Biochemist: The target is an 8-oxo-dGTP diphosphatase from Actinomycetes, possibly one domain of it: MPFEPFRAAVAVHGILRDGERTLLMRRADTTHRDGQLALPAGHLDGGEDAVAGLVRELREELGIAADPGACRLRVLVHTAPEHAEDFEYLHLFFDVGGWLGTPRIAEPHKCTELLWADTRTPPPDLVDYVGAALAAAERGETFARHGWPPAQH

The starting binder is a nanobody, numbered straight along its chain: QVQLVESGGGLVQAGGSLRLSCAASGYSLSDLSVGWFRQAPGKEREGVAAMNMKTGNTLYADSVKGRFTISRDKGKNTVYLQMDSLKPEDTATYYCAAKSKWGNMEKADHWGQGTQVTVSS

Predicted complex (target, then binder):
């Protein structure tokens, strides 16, 4: 019988900083985390590496040109599925070390607001696994689990 | 201190070319990031092209991609903007700017005085 590998969804997230502030986007999608704040992000489309996908998403969502050579993986967050039919996710969080242009809402059906926030005091409506990733980054950690049962004694 | 001096602006017909120069004094550009910005009357300043001088990586605004080229002359501490296929919409004052970190090029630390480019139809 042929091997059937386990499959997970992969999303890429961009951490854009201006001093101590990080760029957040308010979601406008009623299916997932509607009205919550998140990092600029999107799914990989297949046939592209993760940095290429991130640069593509930043151009599509914000209208900016990001330097692929200055994108550095900061944290990977492995999320449990919320429901039995959902995918597990591998969320890749990259520092975006350089870009040209002023971020703007380029996809208004998906985003209603951009704001620069100090995520050490995170807004209360920040998407939970995004908050987990940014907290892990502050602790210098490169991997986090989110939504899995607590470890037993 | 870093001083940046632009040159090479002028009047040119649509479809023509110009090359802008940005000469730096007071510090080496080799560890900086350098960008070209433009501002037309009544408009906000916009980034046009940028180069990370340490790595050589370049970025371009969509509006100029394929028409403009940022480059450097390591021996002369100078950055260039080659502007081809010029359009009347490219008419603006062009500024050279530099900062110490790659980051957000819209937040440069040092700015030149600007050079006028006028593209007639």
């Amino acid at each position: 019988m042929p091997f059937e590998p386990f499959r997970a969804a992969v999303a890429v997230h961009g951490i854009l900083r201006d001093g101590e502030r990080t760029l957040l986007m308010r979601r406008a999608d009623t299916t997932h985390r509607d009205g919550q704040l998140a990092l600029p992000a999107g799914h990989l489309d297949g046939g592209e590496d993760a940095v290429a996908g991130l640069v593509r998403e930043l151009r599509e969502e914000l209208g900016i040109a990001a330097d692929p050579g200055a994108c550095r993986l900061r944290v990977l967050v492995h999320t449990a599925p919320e429901h039995a039919e959902d995918f597990e996710y591998l969320h890749l969080f990259f520092d975006v070390g350089g870009w040209l242009g002023t971020p703007r809402i380029a996809e208004p059906h998906k985003c209603t607001e951009l704001l620069w926030a100090d995520t050490r005091t995170p807004p209360p409506d920040l998407v939970d696994y995004v908050g987990a990733a940014l907290a892990a980054a502050e602790r210098g950690e490169t991997f986090a689990r989110h939504g899995w049962p607590p470890a037993q004694h | 201190q870093v001083q940046l001096v632009e040159s090479g602006g002028g009047l040119v017909q649509a479809g023509g070319s110009l090359r802008l120069s940005c000469a730096a004094s007071g510090y080496s550009l080799s560890d900086l990031s350098v960008g070209w910005f433009r501002q037309a009357p009544g408009k906000e300043r916009e980034g046009v092209a940028a180069m990370n001088m340490k790595t050589g990586n370049t970025l371009y605004a969509d509006s100029v991609k394929g028409r403009f080229t940022i480059s450097r002359d390591k021996g002369k501490n100078t950055v260039y903007l080659q502007m081809d296929s010029l359009k009347p919409e490219d008419t603006a004052t062009y500024y050279c700017a530099a900062k110490s970190k790659w980051g957000n090029m819209e937040k440069a630390d040092h700015w030149g005085q600007g050079t006028q480019v006028t593209v007639s139809s």

How does it sit?

Structural biologist: Every structure and outcome here comes from calculation, not experiment. The nanobody mainly grips two target loops, around D67 and W99. In CDR2, N57 meets target D67, and L59 lies across both loops. In CDR3, W102 also reaches target D67, residues 103 to 106 follow the second loop, and K107 pairs with target D18.

Biochemist: Binder G103 makes backbone hydrogen bonds with target G97 and W99. True or false: G103W makes a weaker binder.

Structural biologist: True, it is predicted to be weaker. The tryptophan rests against target R17, D18 and W99, but those bonds vanish, as does binder M105's to target W99. Its bulk probably holds the backbones apart.

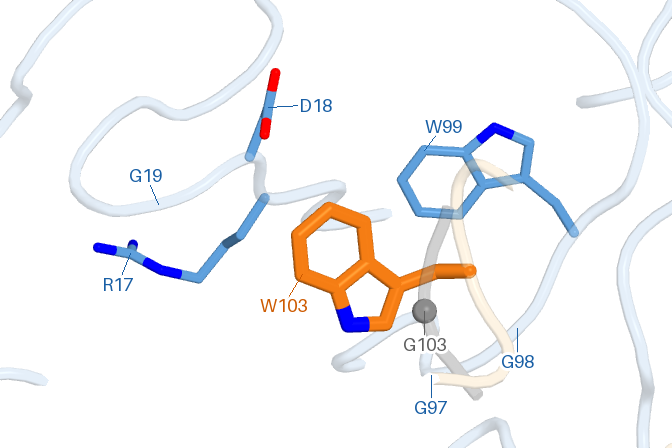
G103W near target R17, D18, G97 and W99, with the old side chain gray, the new one orange and target residues blue. Throughout, dashed lines are the polar contacts of just the one model drawn; the text follows the consensus of the predictions, so the two can differ.

Biochemist: Binder A50 grazes target L100, N57 hydrogen-bonds to target D67, and K107 forms a salt bridge with target D18. Should I expect A50K/N57Q/K107L to boost binding?

Structural biologist: No, expect a steep decline. No reliable pose emerges. Crowding a lysine beside a leucine or removing the salt bridge could each be costly.

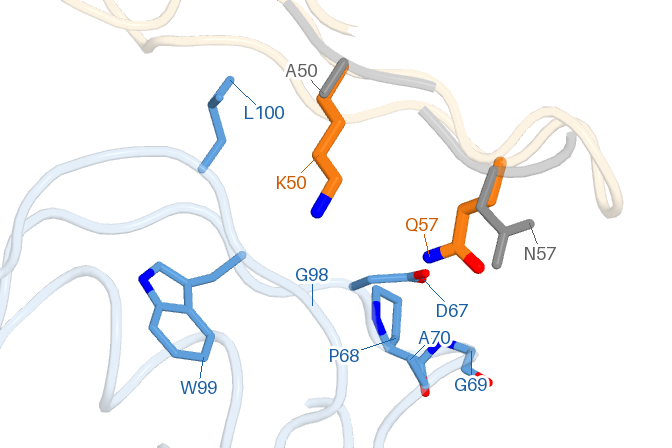
N57Q and A50K laid onto the earlier design's pose, near target D67, W99 and L100.

Biochemist: Binder L59 touches target A65, A66, D67, W99 and L100, G103 pairs with the target backbone, and N104 leans on target W99. Is L59G/G103R/N104L something I'd regret ordering?

Structural biologist: Probably; predicted binding gets far worse, and the placement is too uncertain to read. Glycine removes a broad hydrophobic contact, while arginine may crowd the backbone pairing.

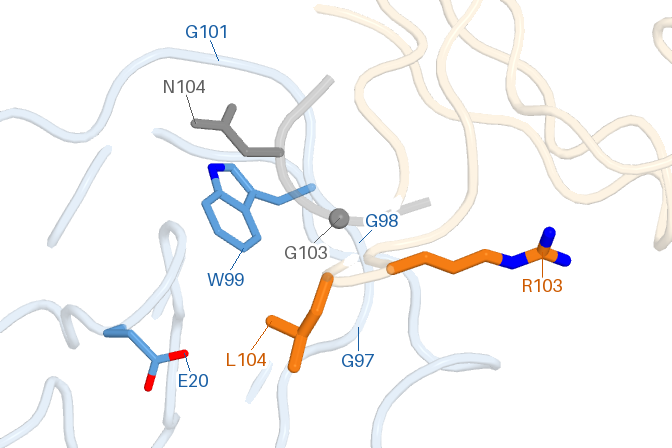
G103R and N104L laid onto the earlier design's pose, near target E20, G97 and W99.

Biochemist: Binder G103, N104 and M105 all meet target W99. Does G103I/N104I/M105W bind less well than the running best?

Structural biologist: Yes, much less well in the model. I103 touches target W99, I104 makes backbone bonds to target W99 and G101, and W105 reaches target D18, W99 and W116. But the original backbone bonds from 103, 105 and 106 to the target are gone, suggesting that CDR3 has slipped out of register.

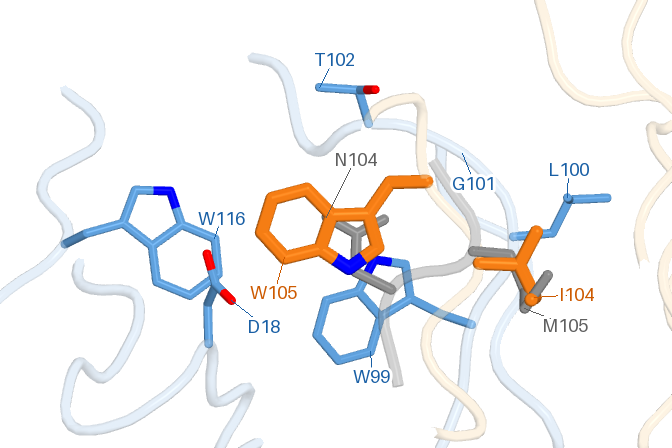
M105W and N104I near target D18, W99 and W116, with the old binder laid onto the new pose.

Biochemist: Binder N104 touches target W99, and E106 hydrogen-bonds to the backbone of target G101. True or false: N104I/E106L weakens binding.

Structural biologist: True, the predicted loss is large, with no dependable pose. Leucine's side chain cannot make that hydrogen bond, though either change could be responsible.

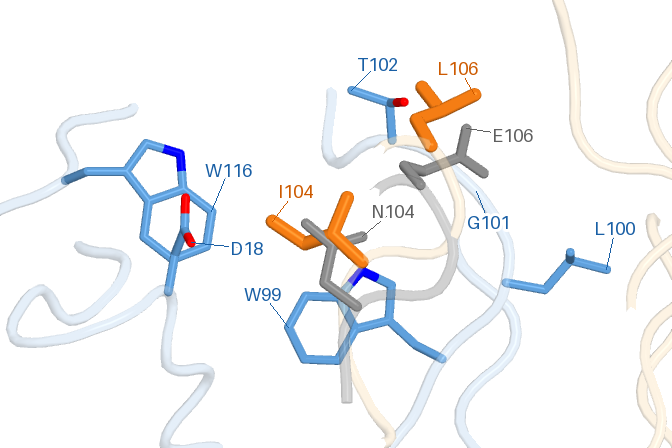
N104I and E106L near target W99, G101 and T102.

Biochemist: Binder N57 has that hydrogen bond to target D67. Should I expect a boost from N57Q alone?

Structural biologist: No, expect about the same binding. Glutamine keeps the contact but loses the bond, which therefore seems dispensable. This also points to A50K or K107L behind the earlier decline.

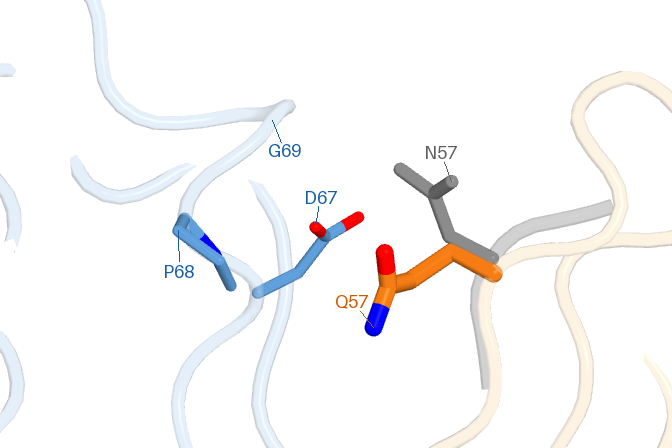
N57Q beside target D67, P68 and G69.

Biochemist: Binder L59 spans both target loops, and N104 sits on target W99. Would I regret ordering L59I/N104L?

Structural biologist: Probably; computed binding gets worse. I59 loses target A65 and A66, and L104 finds no new partner. Binder N57's packing and M105's backbone bond also go. Isoleucine's branching may fit less well, but it is not tested alone.

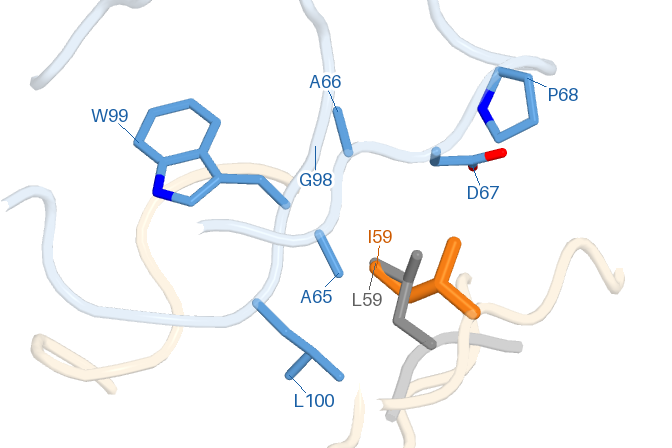
L59I among target A65, A66, D67, W99 and L100.

Biochemist: Binder W102 hydrogen-bonds to target D67 and touches target G98, while K107 pairs with target D18. Does W102Y/K107L bind less well than the running best?

Structural biologist: Yes, far less well by prediction. Tyrosine keeps both contacts and adds target A70 and G97, whereas leucine hardly reaches target D18. The lost salt bridge is a suspect, though the ring swap may matter too.

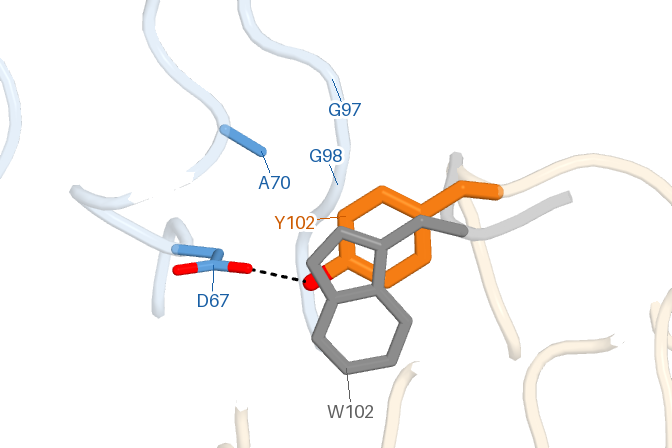
W102Y near target D67, A70, G97 and G98.

Biochemist: Binder M53 has no consistent target contact, and N57 bonds to target D67. True or false: M53G/N57D makes a weaker binder.

Structural biologist: False, it is predicted to be stronger and becomes the running best. The contacts don't explain why. G53 has no regular partner, D57 puts a negative charge against target D67, and binder M105 loses its backbone bond. Glycine might let CDR2 settle differently, but neither change can take sole credit.

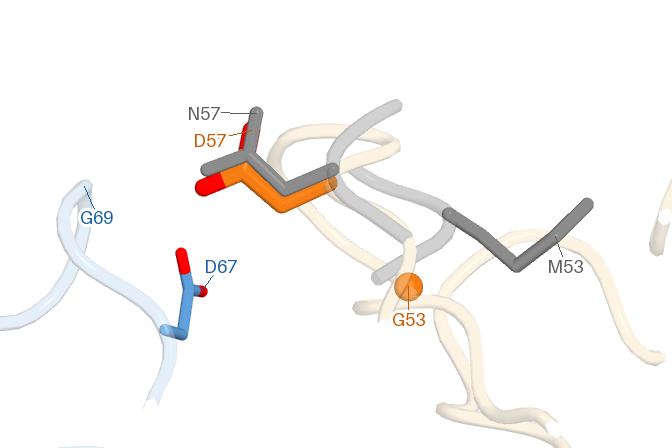
N57D and M53G, with target D67 and G69.

Biochemist: In that design, binder L59 still spans both loops, and E106 only brushes target T102. Should I expect L59I/E106Y to boost binding?

Structural biologist: No, expect a large drop. Y106 lies against target G101, but I59 again loses target A65 and A66. Poorer packing or the missing glutamate could contribute.

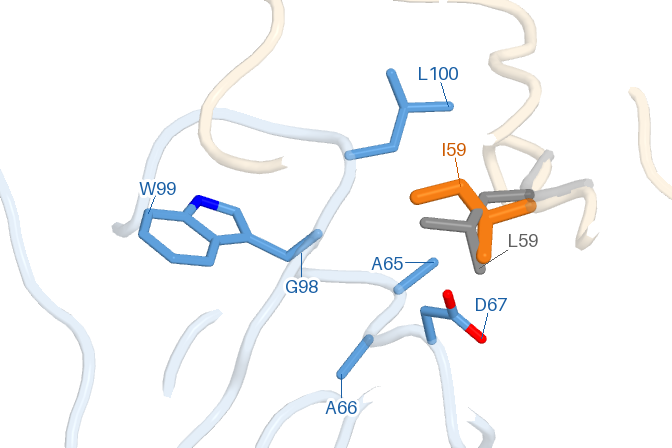
L59I near target A65, A66, W99 and L100.

Biochemist: Binder A50 skims target L100, D57 sits against target D67, and E106 is at the edge of target T102. Would I regret A50G/D57A/E106R?

Structural biologist: Probably; predicted binding is much worse, without a trustworthy pose. Trimming two CDR2 side chains and reversing a CDR3 charge are all possible causes, and removing the like charge brings no rescue.

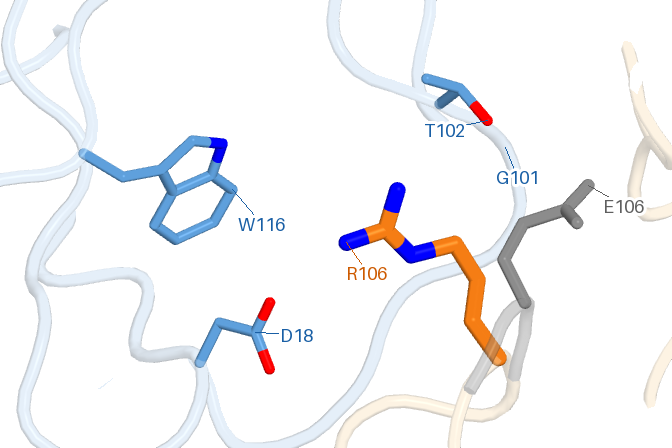
E106R near target D18, G101, T102 and W116.

Biochemist: Binder L59 covers both loops, W102 meets target D67 and G98, and E106 brushes target T102. Does L59I/W102S/E106T bind less well than the running best?

Structural biologist: Yes, far less well in the calculation. Here I59 keeps all of leucine's partners, but S102 touches only target G97, and T106 has no lasting contact. Binder F37 and A50 gain target L100, and N52 bonds to target D67 as D57 leaves it. Those gains may not make up for the missing ring and glutamate.

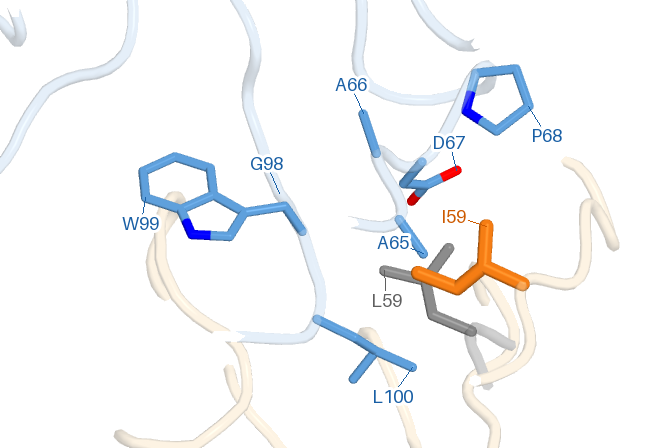
L59I with target A65, A66, D67, W99 and L100.

Biochemist: Binder N104 touches only target W99. True or false: N104F weakens binding.

Structural biologist: False, predicted binding strengthens, and this candidate is the new running best. Phenylalanine contacts target D18, W99, T102, P103 and W116. Its broad ring probably covers a patch, lined by two tryptophans and a proline, that asparagine leaves largely open.

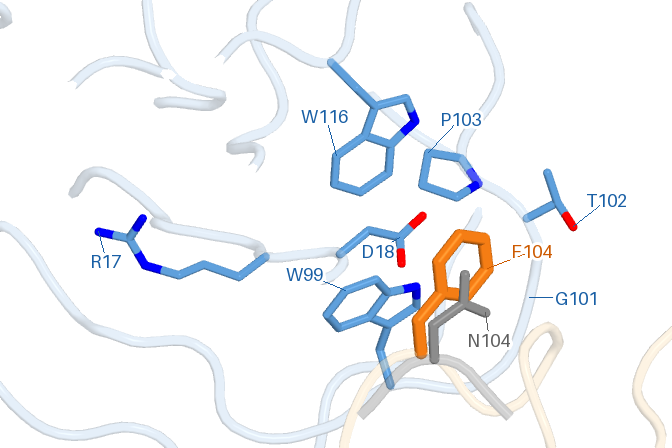
N104F among target D18, W99, T102, P103 and W116.

Biochemist: Binder W102 now touches target D67, G97 and G98, and E106 lies on target G101. Should I expect a boost from W102Y/E106S?

Structural biologist: No, expect a sharp decline. Tyrosine keeps those contacts and adds target A70, while serine bonds to the backbone of target G101. Binder A50 and L59 gain contacts, though D57 leaves target D67. That hardly explains the loss; tryptophan's size or glutamate's charge may matter.

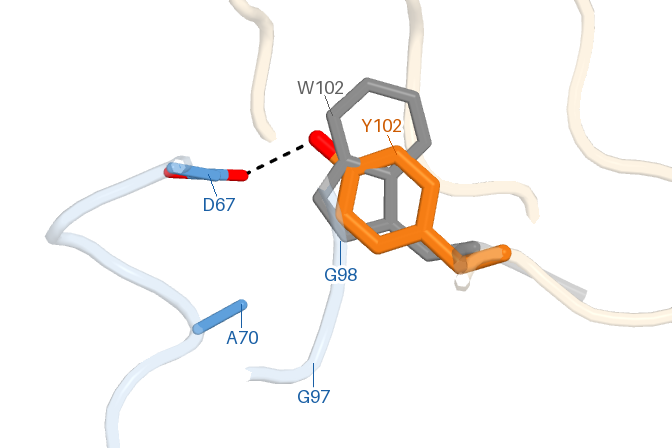
W102Y beside target D67, A70, G97 and G98.

Biochemist: Binder D31 in CDR1 and S100 in CDR3 make no sustained target contact, while F104 covers the patch by target W116. Would I regret D31K/S100D/F104W?

Structural biologist: No, it improves predicted binding, and all three changes are kept. K31 and D100 still lack steady contacts. W104 retains phenylalanine's partners and adds a hydrogen bond to the backbone of target G101, plausibly through its ring NH. Binder F37 and A50 gain target L100, and N52 bonds to target D67. Tryptophan is the most direct explanation, but it is not isolated.

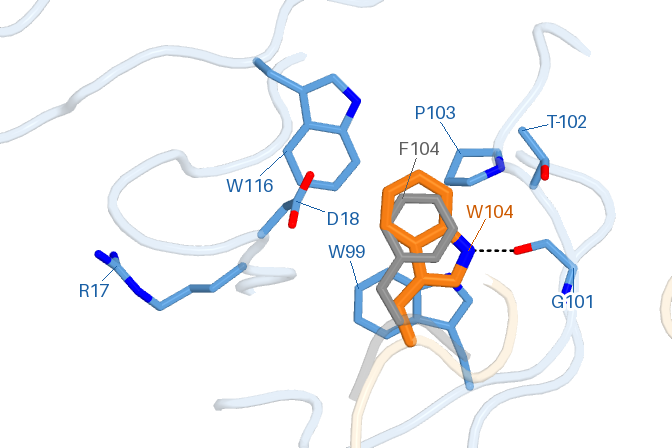
F104W among target D18, W99, G101, P103 and W116.

Biochemist: Which design is best overall?

Structural biologist: That one, carrying D31K/M53G/N57D/S100D/N104W relative to the start: QVQLVESGGGLVQAGGSLRLSCAASGYSLSKLSVGWFRQAPGKEREGVAAMNGKTGDTLYADSVKGRFTISRDKGKNTVYLQMDSLKPEDTATYYCAAKDKWGWMEKADHWGQGTQVTVSS

It is predicted to bind far better than the starting design, with a confidently modelled interface. Framework D62 also forms a salt bridge with target R59 on a helix, although binder K65 puts a like charge nearby.

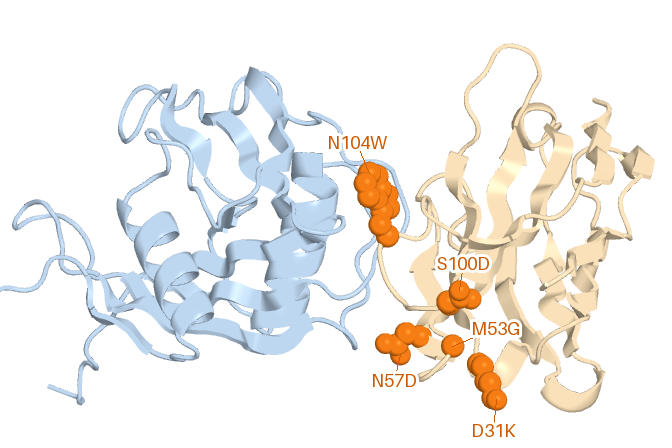
The final complex, with the target pale blue, the binder pale orange and side chains differing from the start as orange spheres.

Biochemist: So what does this target want from a binder?

Structural biologist: The predictions favor a large aromatic at binder 104, against target W99, P103 and W116, and glycine at 103, where the backbones pair. Single changes support both preferences.

They also favor keeping binder L59 across the two loops, W102 at target D67, E106 by target G101, K107 opposite target D18, and a small A50 beside target L100. Every candidate changing these fares worse, but always with several changes, so the individual requirements are less certain. The same caution applies to M105, whose backbone bonds to target W99.

Binder 57 accepts asparagine, glutamine or, alongside G53, aspartate. The things to avoid are bulk at 103, stripping the hydrophobic side chains at 59 and 102, and trading the charges at 106 and 107 for other chemistry.